A minibinder against a treble clef zinc finger protein

The starting design is a 94-residue helical minibinder that lays its third and fourth helices against a treble clef zinc finger domain-containing protein from Streptomyces nodosus. Structures and outcomes throughout are computed predictions, not measurements.

Target sequence: MCGRTRSGNSRATPKPGRSLADLFPHVAAIWHPTLNGEVTPADVNPGSNKDRWWLCPRCRRAFLSTPHNRKRAALLCRSCSLS

Starting binder: SQEEDLKEIKKMTRKELFKELKKLKKKLKKKLKKEKKKLKKKGGNDPDEQEFVDIISVLIINAEILMRRIKNGDVSRRVRRNAAFLRRLVRFIV

A model of the two together, with the target as the first chain:
């Protein structure tokens, strides 16, 4: 039961100051404003592996990805990133 | 703070909320114009400044999406929570 690493677990509510909105505001900024329901970047951990909706600033299309992947990736969707 | 913004947003009527988002959009457009000038002065090859321009651009789109929802009568908790978050980001950026 030992040896497990905890770094913003996807299932947990973020501790104060540790949310996606707090630690990665540039990633949080591309969060889709309606497709994630009531959940905002203030409600999720940066390490979450749960699929969420984002808005590509270039093509304006909604796309699915996880907060974990988004903090490592460019802000654009895959198609726009490859152009 | 997120909580403070949400408390204020929760009290707003549909018309007040639309007007608030319009204000936020105006601030973002003003900031976008300024940051695009900076990027142009740098020859357009500053990746960090380009990213900042992209961020401001998507936040304007977000404001427009929320404004359309509100215009169509949607003042739900979803819309209000996302408006509060947008207001938080605008305060951070502008």
């Amino acid at each position: 039961m030992c040896g497990r690493t905890r770094s913003g677990n996807s299932r947990a509510t973020p501790k104060p100051g540790r949310s996606l909105a707090d630690l990665f505001p540039h990633v949080a900024a591309i969060w889709h404003p309606t497709l994630n329901g009531e959940v905002t970047p203030a409600d999720v951990n940066p390490g979450s592996n749960k699929d969420r909706w984002w808005l590509c600033p270039r093509c304006r299309r909604a796309f699915l990805s996880t907060p974990h992947n988004r903090k490592r990736a460019a802000l654009l969707c895959r198609s726009c990133s490859l152009s | 703070s997120q909580e403070e913004d949400l408390k204020e947003i929760k009290k707003m009527t549909r018309k007040e909320l639309f007007k608030e988002l319009k204000k936020l959009k105006k601030k973002l457009k003003k900031k976008l114009k300024k940051e695009k000038k900076k990027l142009k002065k740098k020859g357009g090859n500053d990746p960090d400044e380009q990213e900042f321009v992209d961020i401001i651009s998507v936040l304007i789109i977000n404001a427009e999406i929320l404004m359309r929802r509100i215009k169509n009568g949607d003042v739900s908790r979803r819309v209000r929570r996302n408006a509060a978050f947008l207001r938080r980001l605008v305060r951070f950026i502008v």

Binder helix 3 runs from target L75, past L55 and P57, to P33 and T34. Helix 4 covers the target's loop around E38 and its helical stretch around P25 and A29, with arginines pairing with target D22, E38 and D43. Each step makes one substitution in the current lead, initially this design.

Step 1. D54N removes the charge from a helix 3 aspartate that lies against target P57. It would seem that this leaves predicted affinity far lower. N54 still meets P57, while binder R69 loses target T34. These contacts hardly explain so large a drop, though the charge may matter with target R58 nearby.

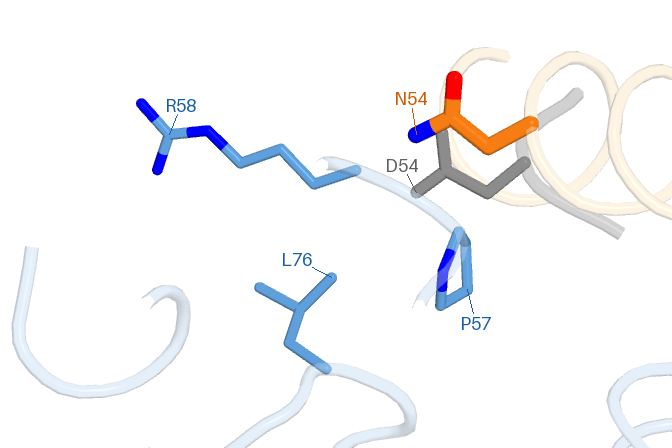
D54N beside target P57, R58 and L76, with the old side chain gray, the new one orange and target residues blue. Here and below, any dashes link polar atoms that lie close in one sampled model; a bond that most other predictions lack is treated as absent in the text.

Step 2. The binder is altered by I65N, at a helix 3 isoleucine resting on target P33. Its predicted grip is thereby greatly loosened. The complex can no longer be modelled with confidence, so the new contacts are unknown. A polar amide is probably a poor cover for the proline's nonpolar ring.

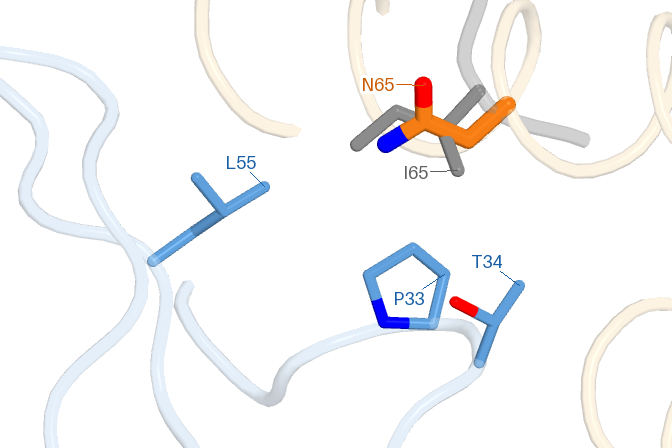
I65N with target P33, T34 and L55.

Step 3. R77Y replaces a helix 4 arginine that lies along target E38 and forms a salt bridge with it. With the tyrosine present, the binder's hold is expected to loosen sharply. Y77 still touches E38 but cannot pair with its charge, and binder R69 and R78 both leave target T34. The lost ion pair is the likeliest cause.

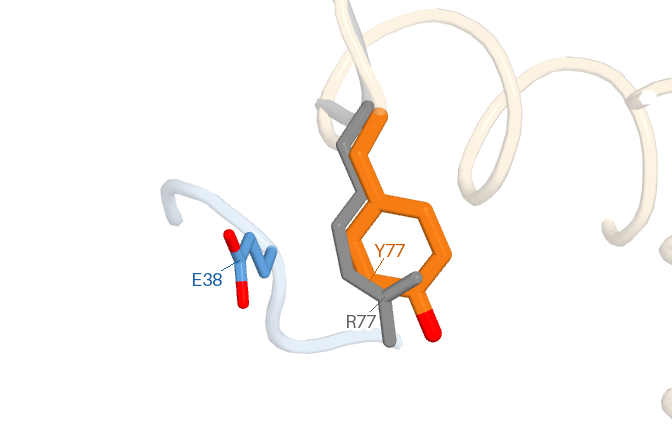
R77Y with target E38.

Step 4. L66I swaps a helix 3 leucine touching target P33 for its isomer. Computed affinity comes out lower. I66 keeps the proline contact and binder N62 gains a hydrogen bond to the backbone of target W31, but binder R78 loses target T34. Branching closer to the backbone may suit this spot less well.

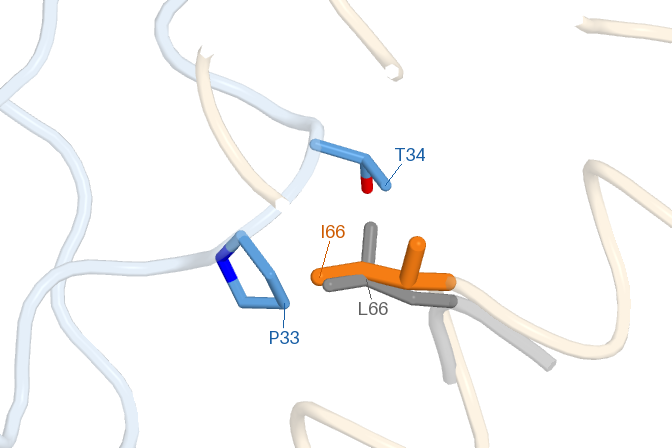
L66I with target P33 and T34.

Step 5. R78Y changes a helix 4 arginine that lies against target T34 and G37. The modelled grip loosens. Y78 keeps G37 but trades T34 for E38, which suggests that a rigid, neutral ring follows this acidic loop less well than a flexible, positive chain.

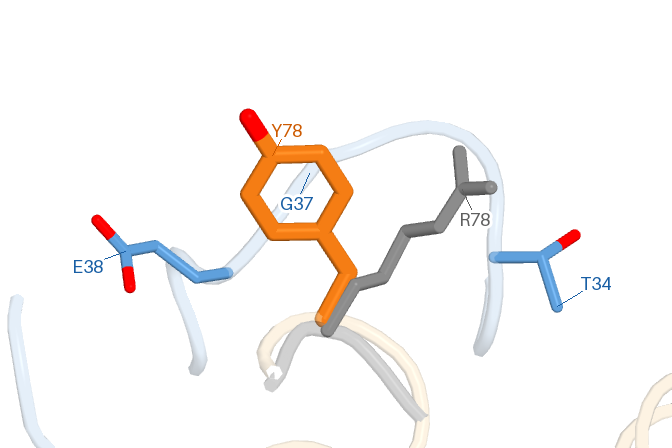
R78Y with target T34, G37 and E38.

Step 6. L89M replaces a helix 4 leucine in contact with target A29. Provided the methionine is present, the hold is predicted to tighten, and this design becomes the current lead. M89 reaches target P25 as well as A29, and binder N62 gains a hydrogen bond to the target's W31 backbone. A slender, flexible side chain probably settles more easily against this nonpolar patch.

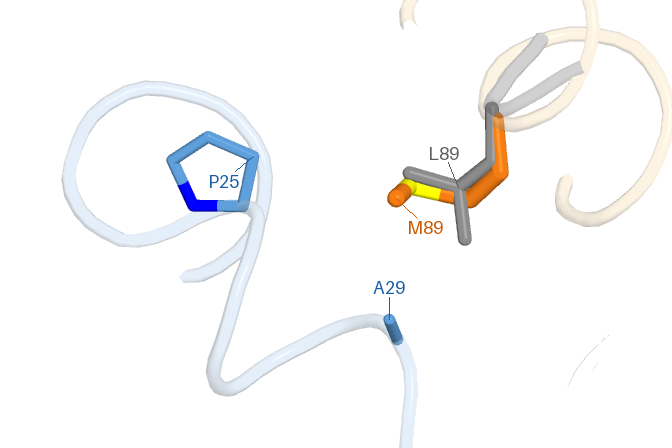
L89M with target P25 and A29.

Step 7. Q2L alters a helix 1 glutamine that touches target A42. It would seem to leave predicted affinity lower. L2 only grazes target T40 and A42, so it probably gives up a polar group at the rim of the interface for little burial in return.

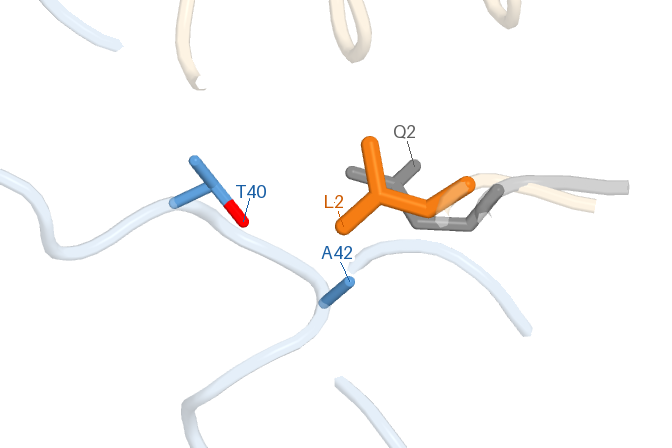
Q2L with target T40 and A42.

Step 8. R81E reverses the charge of a helix 4 arginine that lies along target E38, hydrogen-bonds to its backbone and forms a salt bridge with target D43. The predicted grip is greatly weakened, and no reliable placement of the binder emerges. Glutamate can supply neither polar interaction and is presumably repelled by the target's acidic side chains.

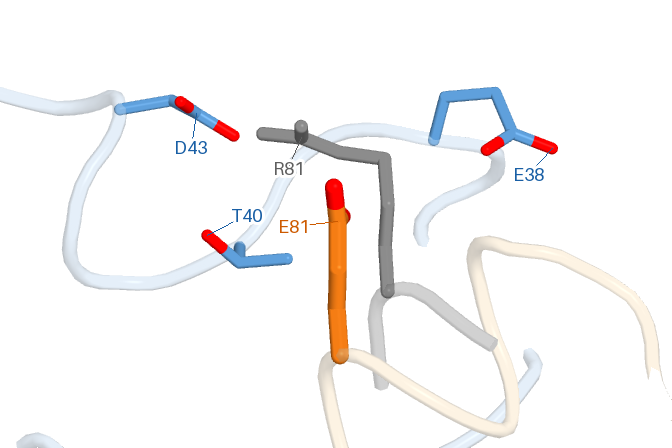
R81E with target E38, T40 and D43.

Step 9. I93F enlarges a residue near the end of helix 4 that has no consistent contact with the target. With it, the hold is expected to tighten, and the substitution joins L89M in the current lead. F93 reaches target P25, H26 and A29, while binder M89 gives up P25. The ring appears to cover surface that isoleucine could not reach.

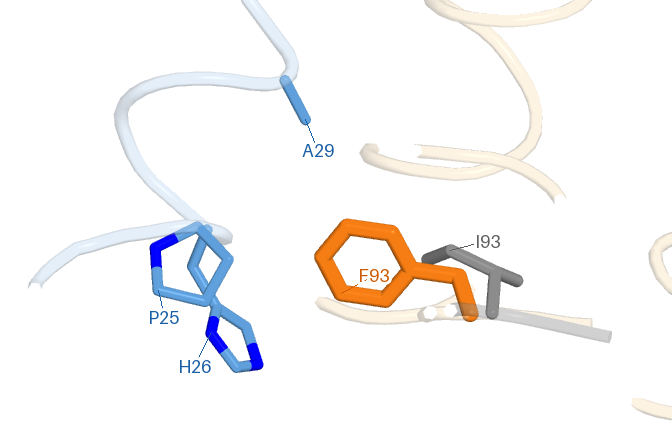
I93F with target P25, H26 and A29.

Step 10. E51N shortens and neutralizes a helix 3 glutamate lying against target L75. Predicted affinity stays about where it was, and the current lead is retained. N51 also touches L75, so the charge seems to contribute little beside this leucine.

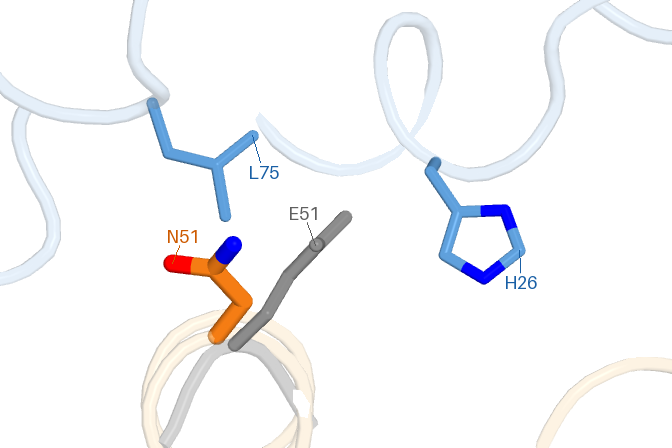
E51N with target H26 and L75.

Step 11. The binder is altered by V58S, at a helix 3 valine nestled among target I30, L55 and P57. Its computed grip is thereby loosened. S58 keeps P57 and hydrogen-bonds to the backbone of target A29, but loses I30 and L55, while binder M89 loses A29. The new bond apparently does not repay the lost hydrophobic contact.

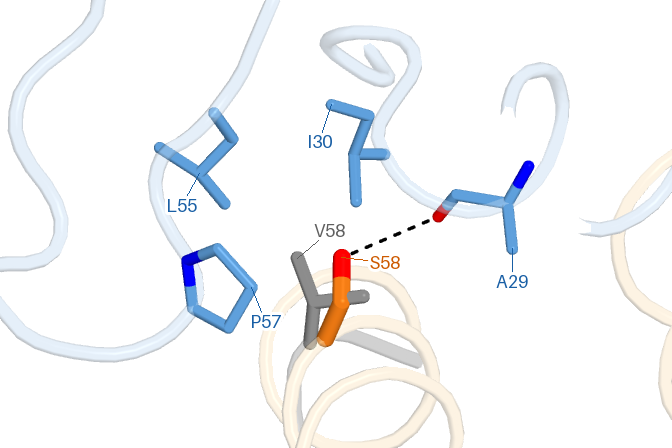
V58S with target A29, I30, L55 and P57.

Step 12. N82Q lengthens a helix 4 asparagine that touches target P33 and hydrogen-bonds to the backbone at P33 and G37. The hold is predicted to stay much the same, so the lead keeps N82. Q82 still touches P33 but bonds to the backbone at G37 and V39. Binder R78 shifts from target T34 to E38, and binder F93 loses target A29. The loop seems able to satisfy either amide.

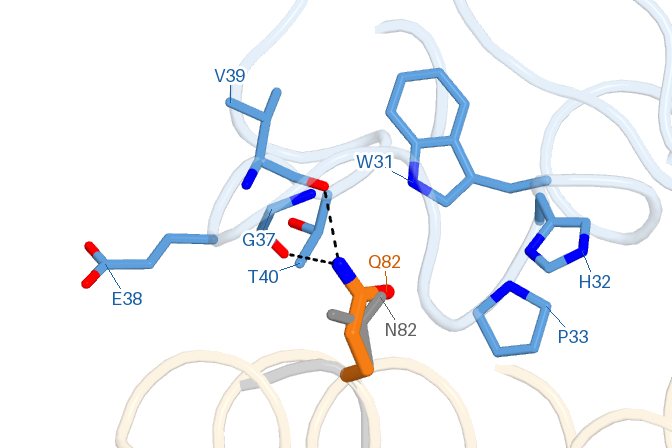
N82Q with target P33, G37, V39 and neighbouring loop residues.

Step 13. F85N removes a helix 4 ring that spans target A28, T40 and P41. It would seem to leave modelled affinity about level, and it is not carried forward. N85 retains only P41, but binder M89 now touches target A28, which may partly make up for the missing ring.

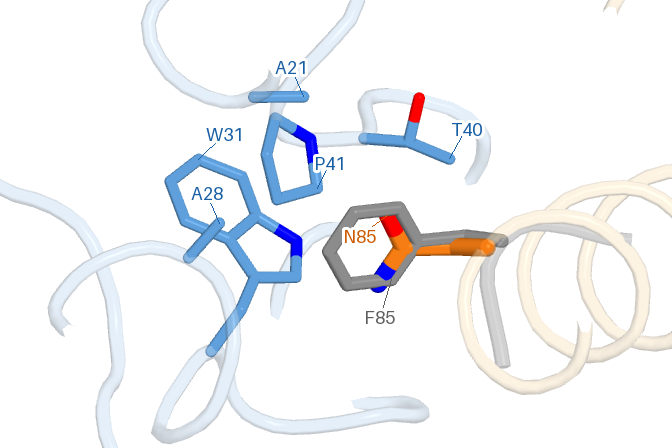
F85N with target A21, A28, W31, T40 and P41.

Step 14. L66D puts a charge in place of the leucine on target P33. The predicted grip loosens. D66 makes no lasting target contact, binder N82 loses both its contact and its hydrogen bond with P33, and binder R78 leaves target T34. Taken with L66I, this suggests that leucine's shape, as well as its nonpolar character, helps seat the loop.

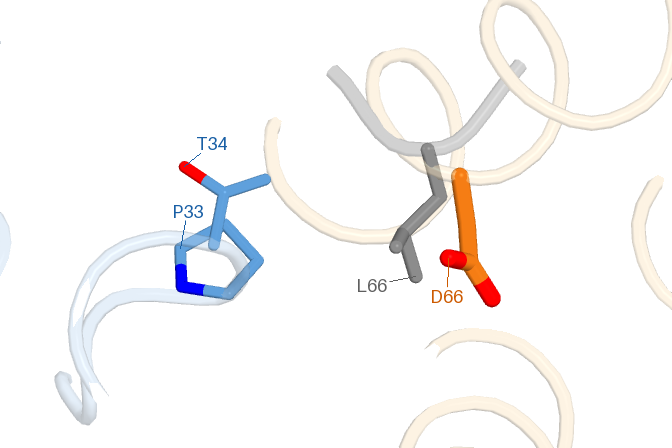
L66D with target P33 and T34.

Step 15. F92W enlarges a helix 4 aromatic residue resting on target P25. With tryptophan there, the hold is expected to remain about the same, and the lead keeps F92. W92 meets the same proline and nothing new, so the extra ring area probably goes unused.

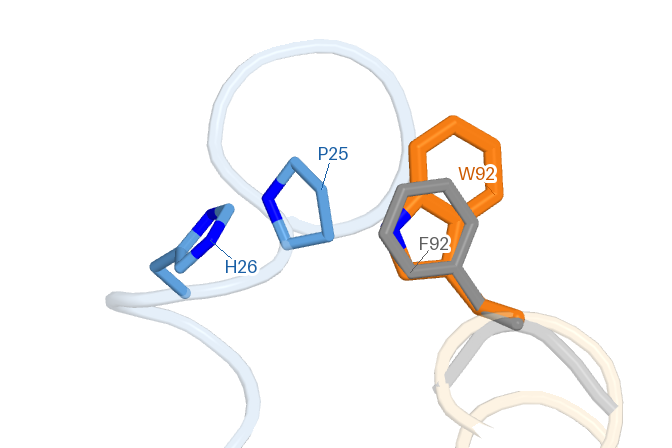
F92W with target P25 and H26.

Step 16. E51D shortens the glutamate beside target L75 while keeping its charge. Computed affinity is left roughly where it was, and the lead is unchanged. D51 still touches L75, and together with E51N this implies that neither length nor charge matters much here.

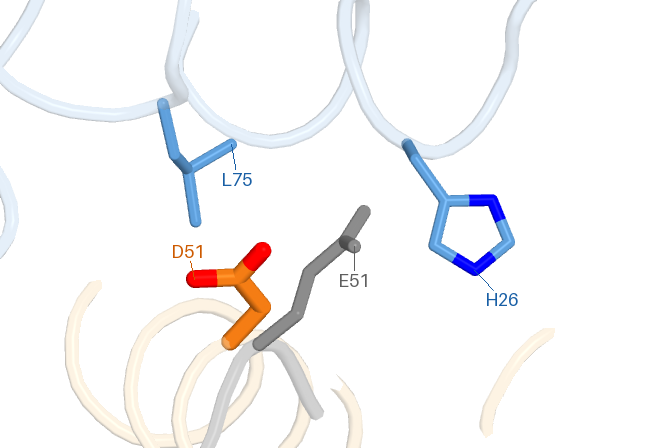
E51D with target H26 and L75.

Step 17. The binder is altered by M89Y, at the methionine that touches target A29 in the current lead. Its predicted grip is thereby greatly loosened. Y89 contacts target A21, P25, A28 and A29 and hydrogen-bonds to the A21 backbone, so lost contacts cannot explain the result. The rigid ring may be too bulky where leucine fits and methionine fits better.

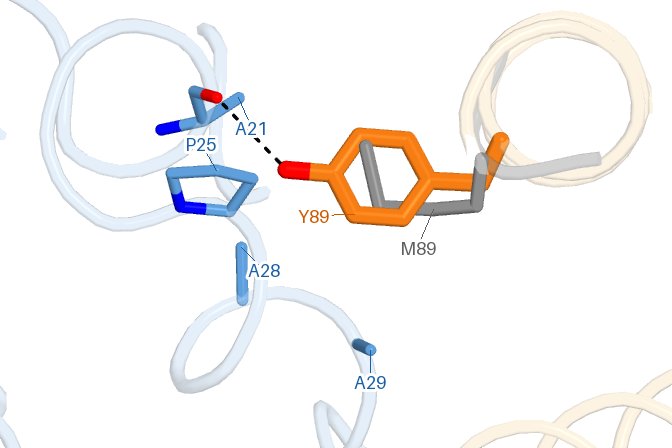
M89Y with target A21, P25, A28 and A29.

The best design overall carries L89M and I93F. It is predicted to bind far better than the start, and its interface is modelled with confidence.

Final binder: SQEEDLKEIKKMTRKELFKELKKLKKKLKKKLKKEKKKLKKKGGNDPDEQEFVDIISVLIINAEILMRRIKNGDVSRRVRRNAAFLRRMVRFFV

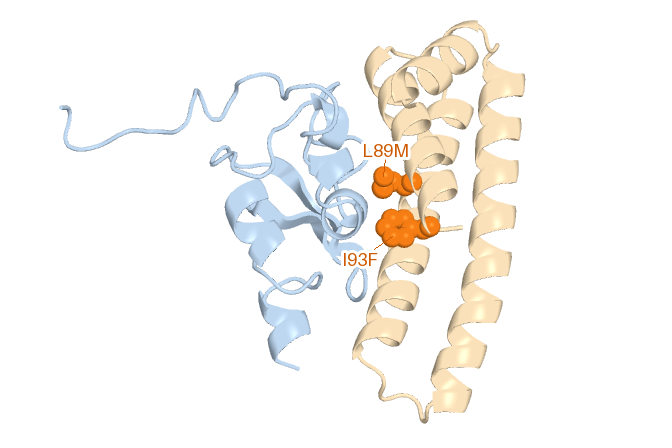
The final complex, with the target pale blue, the binder pale orange and the side chains that differ from the start as orange spheres.

The predictions favor nonpolar cover for the target's nonpolar patches. Around target P25, H26 and A29, that means a flexible methionine at binder position 89 and a phenylalanine at 93. On helix 3 it means V58 against target I30, L55 and P57, and I65 and L66 against target P33.

They also favor matched charges. Binder R77 and R81 pair with target E38 and D43, R78 lies along the adjoining loop, and D54 forms a salt bridge with target R58 in the final model. Binder Q2, which there hydrogen-bonds to target T40, is preferred to leucine. Binder positions 51, 82, 85 and 92 tolerate the substitutions tried, without predicted gain.

The changes to avoid, by these predictions, are neutralizing binder D54, replacing the arginines that face the acidic loop, putting polar residues at 58, 65 or 66, and placing isoleucine at 66 or tyrosine at 89.